Student: The target is a response regulatory domain-containing protein from Arcobacteraceae: MQCLIIEDDNYKSEHLQNILQEYFDLSVEIKTAYKSGLIEALKPKYDFILLDMSMLTFDISSQEKGGRPRHFAGKEIMLQMKRRNVLTPVIIITQFENFGEDTEKINLIDLTKQLKDIGYQGYKKTIFYNMTKNEWQDELIETICSIQGDKK

The starting design is a 70-residue minibinder: QPSYYSPGLYTVEEARELIAFQYRQLRQLAEQARRTGDPRAEEAYRRQAERKERLFREAKELLAELEAAQ

Structure prediction before any mutation:
Amino acid sequence: MQCLIIEDDNYKSEHLQNILQEYFDLSVEIKTAYKSGLIEALKPKYDFILLDMSMLTFDISSQEKGGRPRHFAGKEIMLQMKRRNVLTPVIIITQFENFGEDTEKINLIDLTKQLKDIGYQGYKKTIFYNMTKNEWQDELIETICSIQGDKK
Amino acid sequence: QPSYYSPGLYTVEEARELIAFQYRQLRQLAEQARRTGDPRAEEAYRRQAERKERLFREAKELLAELEAAQ
Repeated sequence: MQCLIIEDDNYKSEHLQNILQEYFDLSVEIKTAYKSGLIEALKPKYDFILLDMSMLTFDISSQEKGGRPRHFAGKEIMLQMKRRNVLTPVIIITQFENFGEDTEKINLIDLTKQLKDIGYQGYKKTIFYNMTKNEWQDELIETICSIQGDKK
Repeated sequence: QPSYYSPGLYTVEEARELIAFQYRQLRQLAEQARRTGDPRAEEAYRRQAERKERLFREAKELLAELEAAQ
């Protein structure tokens, strides 16, 4: 089983990887920017994708500056996956409840509605990442089990 | 430790956007830490914030370098 994690925060991506490998026998690929994440997400080789909402356009390296921030990068990736008729299951995992330039302009409820309105068939759900509670971890594990069960 | 930002590859406007982006994330982490009331959760948020604080500081240094080069 192969998982793609698209997440720019190393602490969160390592935490997610540790949870997945505790419960499943799987390999994990991690991408940290919009462009590299999108390119990888369009490949038909992953059983599911864990996708954050906000990230920079490009990876930071000696050749690339990271580019502009994208507050809704995860939504943009799902839009492109829909346009390309990709079917890979996507689980949105966000640590934040407010999005955009003013945190009061769009909340998690509004974001979830916008994600559903995309109509991407692979969209499974949005999970709020919380370091102090395990309910979101159980929800994540249950969702992944459901994805694996549908393959039969 | 390599810097995450290179002055030769950014405009002043892009540096300001980076500063605003990192600042909003730090503010949301700080609010989550205050709301939790759990000492273990506060420590976990603090460690995550340390990584974001470095990125914020480097974005401010980037802006200062770009303005000095004018």

How does it sit?

Tutor: All structures and binding effects here are computed, not measured. In the binder's first helix, F21 nestles among target S54, M55, L56, P69 and H71, while binder Q25, Q28 and L29 surround target F96. Binder E17 and R35 form salt bridges with target R68 and E97. The second helix meets target D9, M131 and T132, and the opening loop touches target K65.

Student: The first step changes the binder's L to M at position 9 and A to K at position 41. The old residues touch target K65 and T132, respectively. What happens?

Tutor: It ranks worse, so the start remains the working design. No reliable pose emerges, leaving the cause unclear.

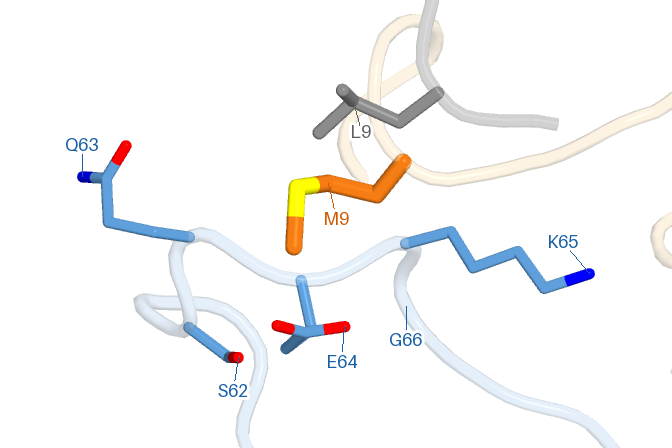
L to M at position 9 near target K65, with the old side chain gray, the new orange and target residues blue. In every panel, a dashed line is a polar contact in that particular model; the discussion ignores those that don't recur across predictions.

Student: Next come Y to L at position 45, which rests on target M131, and E to R at position 61, which has no stable contact.

Tutor: This is a far better predicted binder, and both mutations are kept. Leucine still meets target M131, now joined by binder A41, which leaves target T132. Binder T36 gains a hydrogen bond to that threonine. A smaller side chain may let the helices settle closer, though the arginine could also contribute.

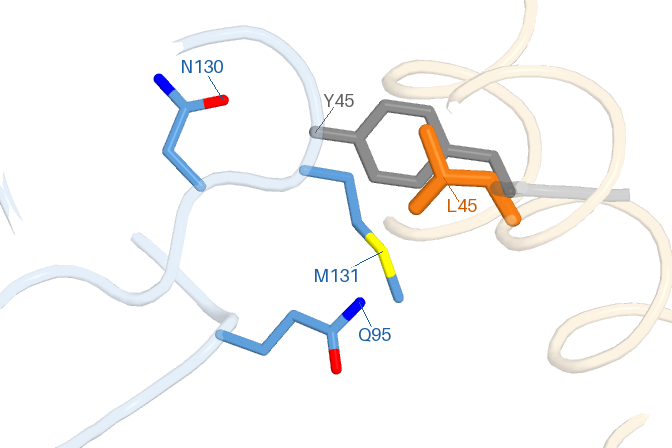
Y to L at position 45, with target Q95, N130 and M131.

Student: What about D to Q at position 38, a loop site grazing target T132, and A to G at position 41, against target M131?

Tutor: Predicted binding is greatly reduced. Glutamine still grazes target T132, while glycine only brushes target M131 and T132. Losing alanine's methyl group may cost both packing and helix stability.

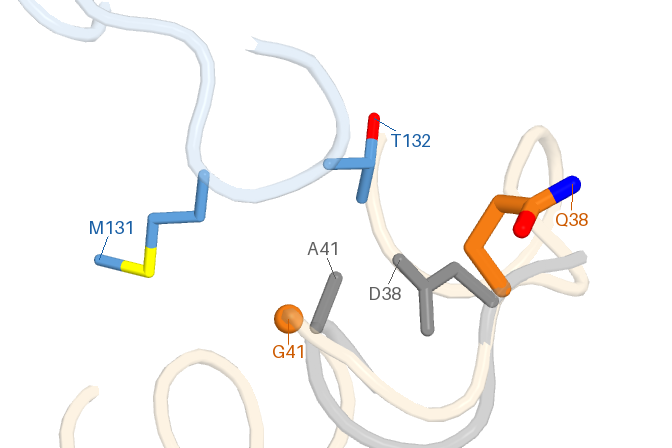
A to G at position 41 and D to Q at position 38, with target M131 and T132.

Student: And S to I at position 6 with Y to E at position 10? In this loop, serine touches target K65, and tyrosine hydrogen-bonds to the backbone of target K65 and G67.

Tutor: The pair is expected to reduce affinity. Isoleucine keeps the lysine contact, but glutamate finds no lasting partner. Either substitution might unsettle the loop.

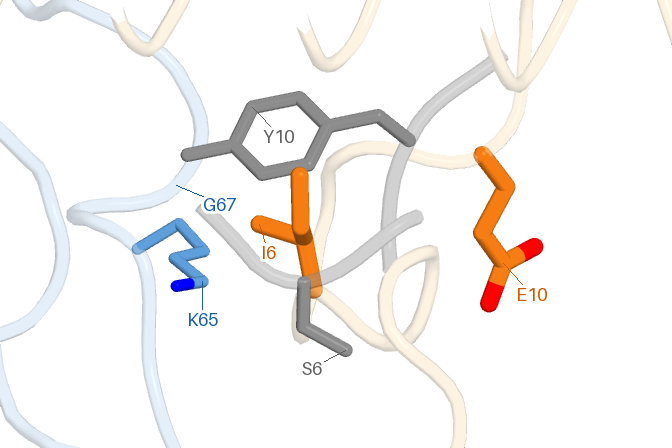
S to I at position 6 and Y to E at position 10, with target K65 and G67 and the old binder overlaid on the new pose.

Student: Then L to N at position 9, which leans on target K65, and Q to Y at position 22, a first-helix site without a regular partner?

Tutor: Predicted binding is improved, making this the working design. Asparagine lets go of the lysine, and tyrosine skims target L56 and I60. Elsewhere, binder E14 meets target R68, and binder K52 replaces R51 in bridging to target D9. The benefit may be indirect.

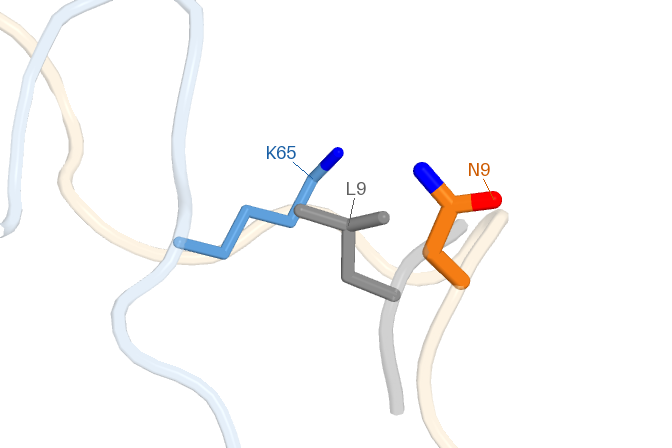
L to N at position 9, with target K65.

Student: How about E to Y at position 14, against target R68, and Q to R at position 48, which hydrogen-bonds to target D9 and Q95?

Tutor: That gives a poorer predicted binder. Tyrosine reaches target G67. Arginine keeps the bond to target Q95 and forms a salt bridge with target D9, but binder K52 loses its own bridge there. The positive side chains may compete for one partner.

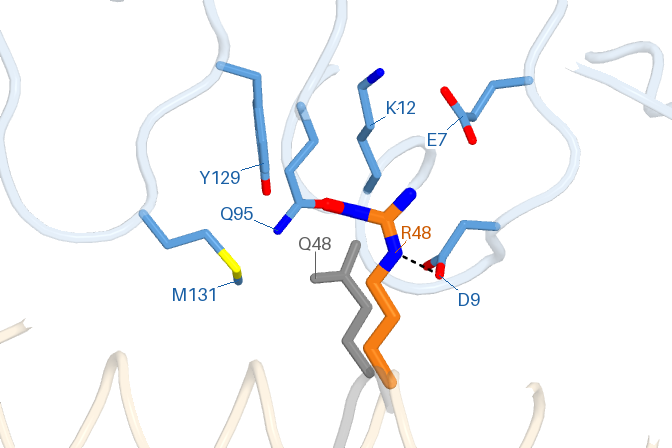
Q to R at position 48, with target D9 and Q95.

Student: Suppose we take Q to T at position 32 and Q to N at position 48. Both glutamines hydrogen-bond to target Q95, one from each helix.

Tutor: The result ranks far worse. Threonine loses contact, while asparagine holds target Q95 and touches Y11. Binder A41 and A44 both leave target M131. Threonine is probably too short to replace glutamine, although either mutation could disturb the packing.

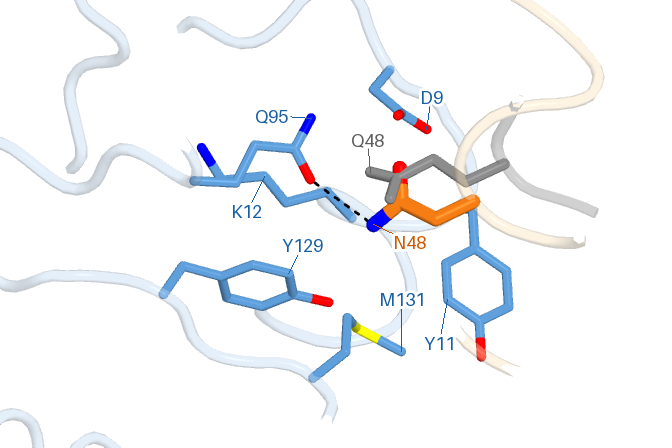
Q to N at position 48, with target D9, Y11 and Q95.

Student: What of Q to H at position 28 and T to I at position 36? In the first helix, glutamine lies on target F96 and bonds to the N98 backbone, while threonine bonds to target T132.

Tutor: By the model, this is much less likely to bind. Histidine stays on target F96, but both hydrogen bonds vanish, and binder L29 slips off that ring. These polar links plausibly hold the helix in place.

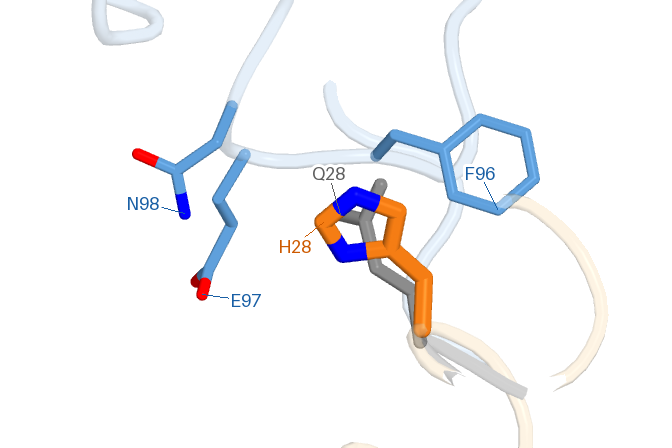
Q to H at position 28, with target F96, E97 and N98.

Student: And E to R at position 14, beside target R68, plus K to H at position 52, paired with target D9?

Tutor: Predicted binding falls sharply, with no dependable pose to inspect. Repulsion between arginines and loss of the lysine's salt bridge are reasonable guesses.

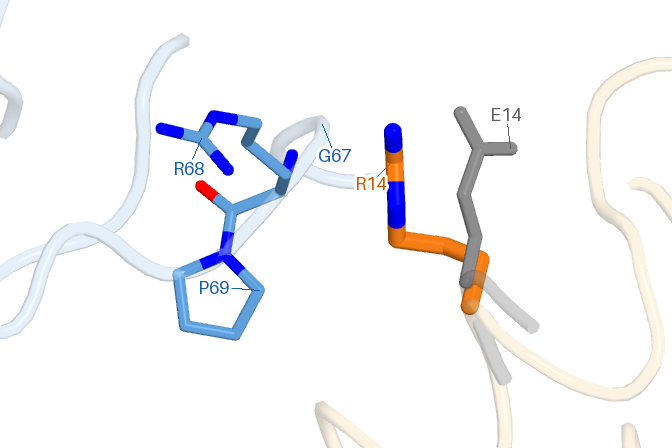
E to R at position 14, with target G67, R68 and P69.

Student: Next are E to K at position 17, which bridges to target R68 and touches P69, and Q to S at position 32, bonded to target Q95.

Tutor: This step ranks worse. Lysine retains only the proline contact, and serine has no stable partner. The charge reversal likely suits target R68 poorly, and serine, like threonine, seems to lack reach.

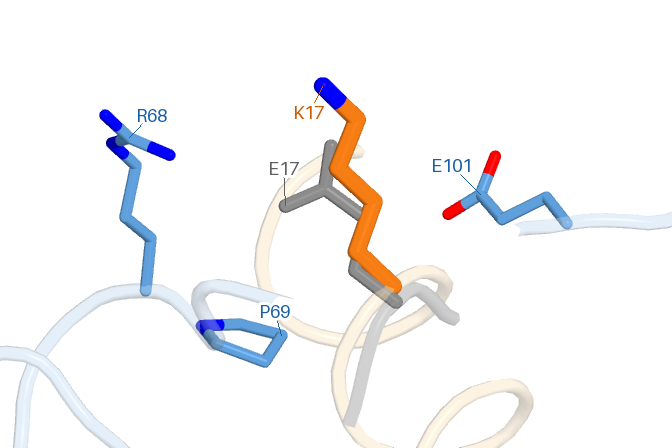
E to K at position 17, with target R68, P69 and E101.

Student: What follows from E to N at position 14, against target R68, and L to F at position 55, which brushes target I60 from the second helix?

Tutor: A much poorer predicted binder, in a different pose. Asparagine disengages, and phenylalanine occupies the target patch around L56 and H71 where binder F21 sits in the starting design. A second ring may compete for that site.

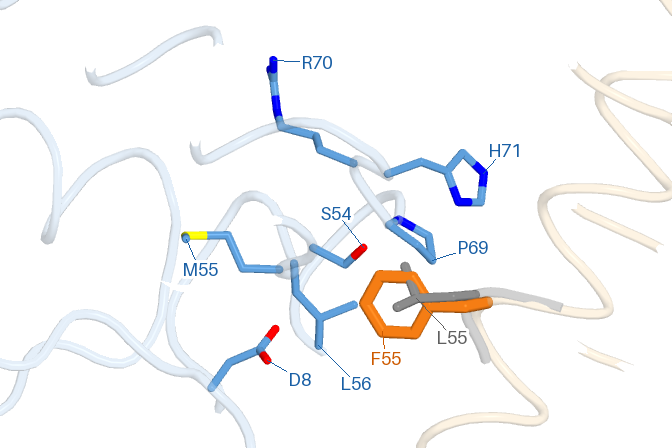
L to F at position 55, with target L56, P69 and H71 and the old binder overlaid on the new pose.

Student: Consider Y to Q at position 22 and R to V at position 24. Tyrosine skims target L56 and I60, while arginine bonds to the target's G100 backbone and touches E101.

Tutor: Predicted binding is essentially unchanged, and the working design stays. Glutamine makes no lasting contact, valine grazes target N98 and G100, and binder K52 loses its bridge to target D9. The lost contacts appear dispensable, unless opposing effects cancel.

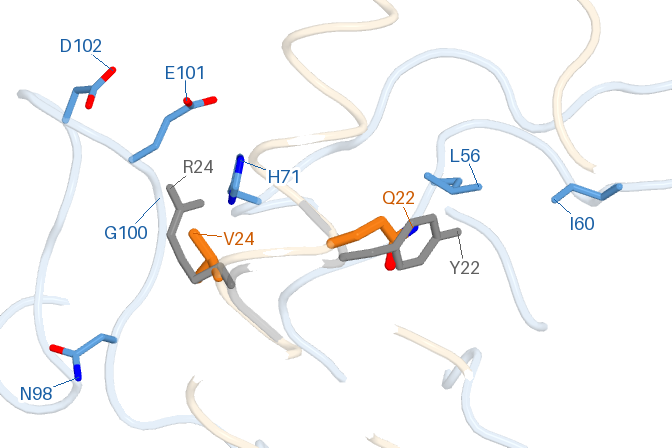
R to V at position 24 and Y to Q at position 22, with target L56, I60, G100 and E101.

Student: What about L to A at position 18 and L to F at position 29? These first-helix leucines rest on target L56 and F96, respectively.

Tutor: They are expected to reduce affinity greatly. Alanine touches target P69 instead, and phenylalanine meets target Q95 and F96. Binder E14 and E17 both lose target R68. Shrinking one site while enlarging the other may tilt the helix.

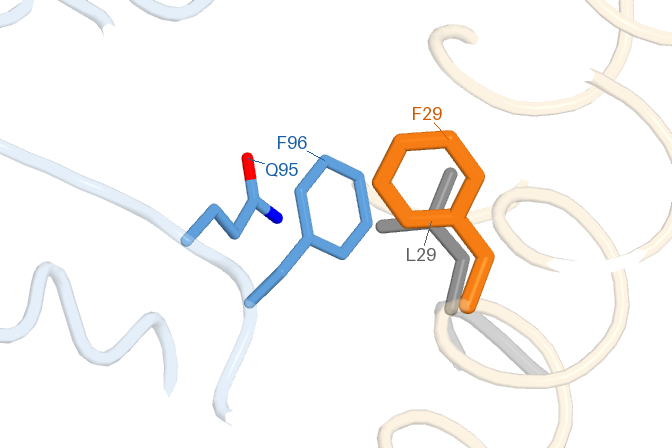
L to F at position 29, with target Q95 and F96.

Student: Now E to K at position 17, the partner of target R68, comes with R to Y at position 47, a second-helix residue just reaching target Y11.

Tutor: It ranks far worse. Tyrosine settles against target Y11, but lysine merely brushes target P69 and E101, and binder A44 leaves target M131. Both steps with this charge reversal lose ground, suggesting the salt bridge matters, though neither isolates it.

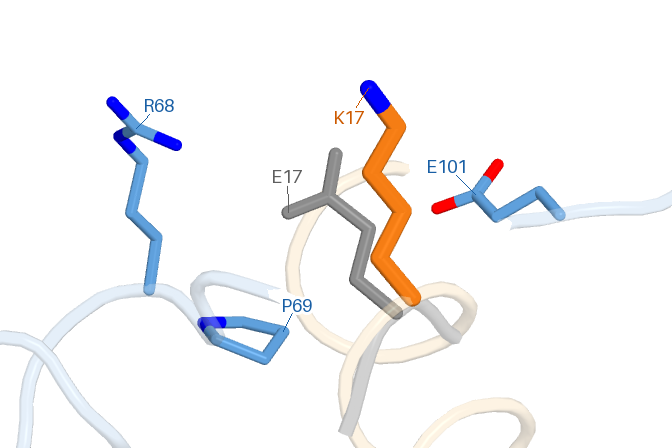
E to K at position 17, beside target R68, P69 and E101.

Student: And Y to S at position 10, bonded to target K65 and G67, with A to W at position 44, against target Y11 and M131?

Tutor: The ranking is about the same, so neither is kept. Serine loses the loop contacts, while tryptophan adds target K12 and Y129. Gain and loss may balance, or both may matter little.

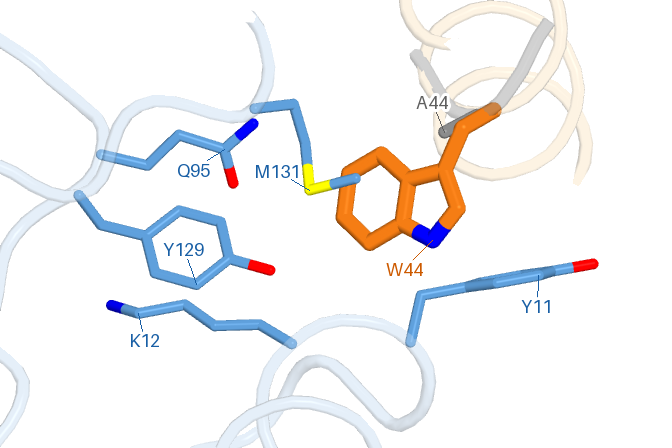
A to W at position 44, with target Y11, K12, Y129 and M131.

Student: What about Y to N at position 10 and Q to L at position 48? Tyrosine has those same backbone bonds, and glutamine bonds to target D9 and Q95.

Tutor: This is a better predicted binder, and both carry forward. Asparagine only grazes target K65, while leucine trades the hydrogen bonds for packing against target Y11, Y129 and M131. Binder R24 also gains a salt bridge to target E101. The aromatic rings and methionine probably welcome a nonpolar neighbor, but the mutations' effects are not separated.

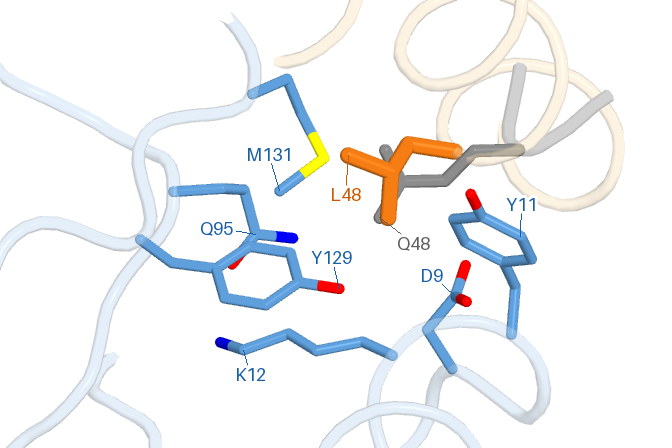
Q to L at position 48, with target Y11, Y129 and M131.

Student: Which design is best overall?

Tutor: That one, which ranks far better than the start and has a confidently predicted interface: QPSYYSPGNNTVEEARELIAFYYRQLRQLAEQARRTGDPRAEEALRRLAERKERLFREAKRLLAELEAAQ

It carries N9, N10, Y22, L45, L48 and R61.

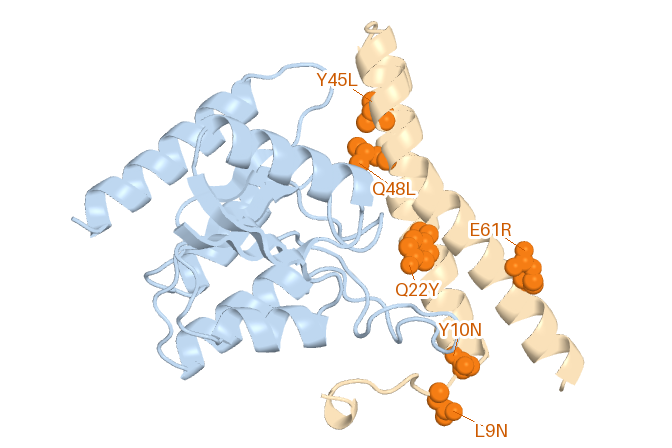
The final complex, with the target pale blue, the binder pale orange and side chains differing from the start as orange spheres.

Student: So what does this target want from a binder?

Tutor: The predictions favor nonpolar packing bordered by well-placed polar groups. Binder L18 and F21 cover target L56 and P69, and binder Q25, Q28 and L29 enclose target F96, although positions 21 and 25 are never varied. Binder A41, A44, L45 and L48 gather around target M131, with room for a larger side chain at position 44.

Around these, the predictions favor an acid at binder position 17 facing target R68, glutamines at 28 and 32 that reach the target's backbone, and threonine at 36 for target T132. The opening loop's contacts seem negotiable.

Since mutations come in pairs, individual lessons remain inferences. Still, the predictions argue against positive charges facing target R68, short side chains at binder position 32, glycine at 41, phenylalanine at 55, and resizing the leucines at 18 and 29 together.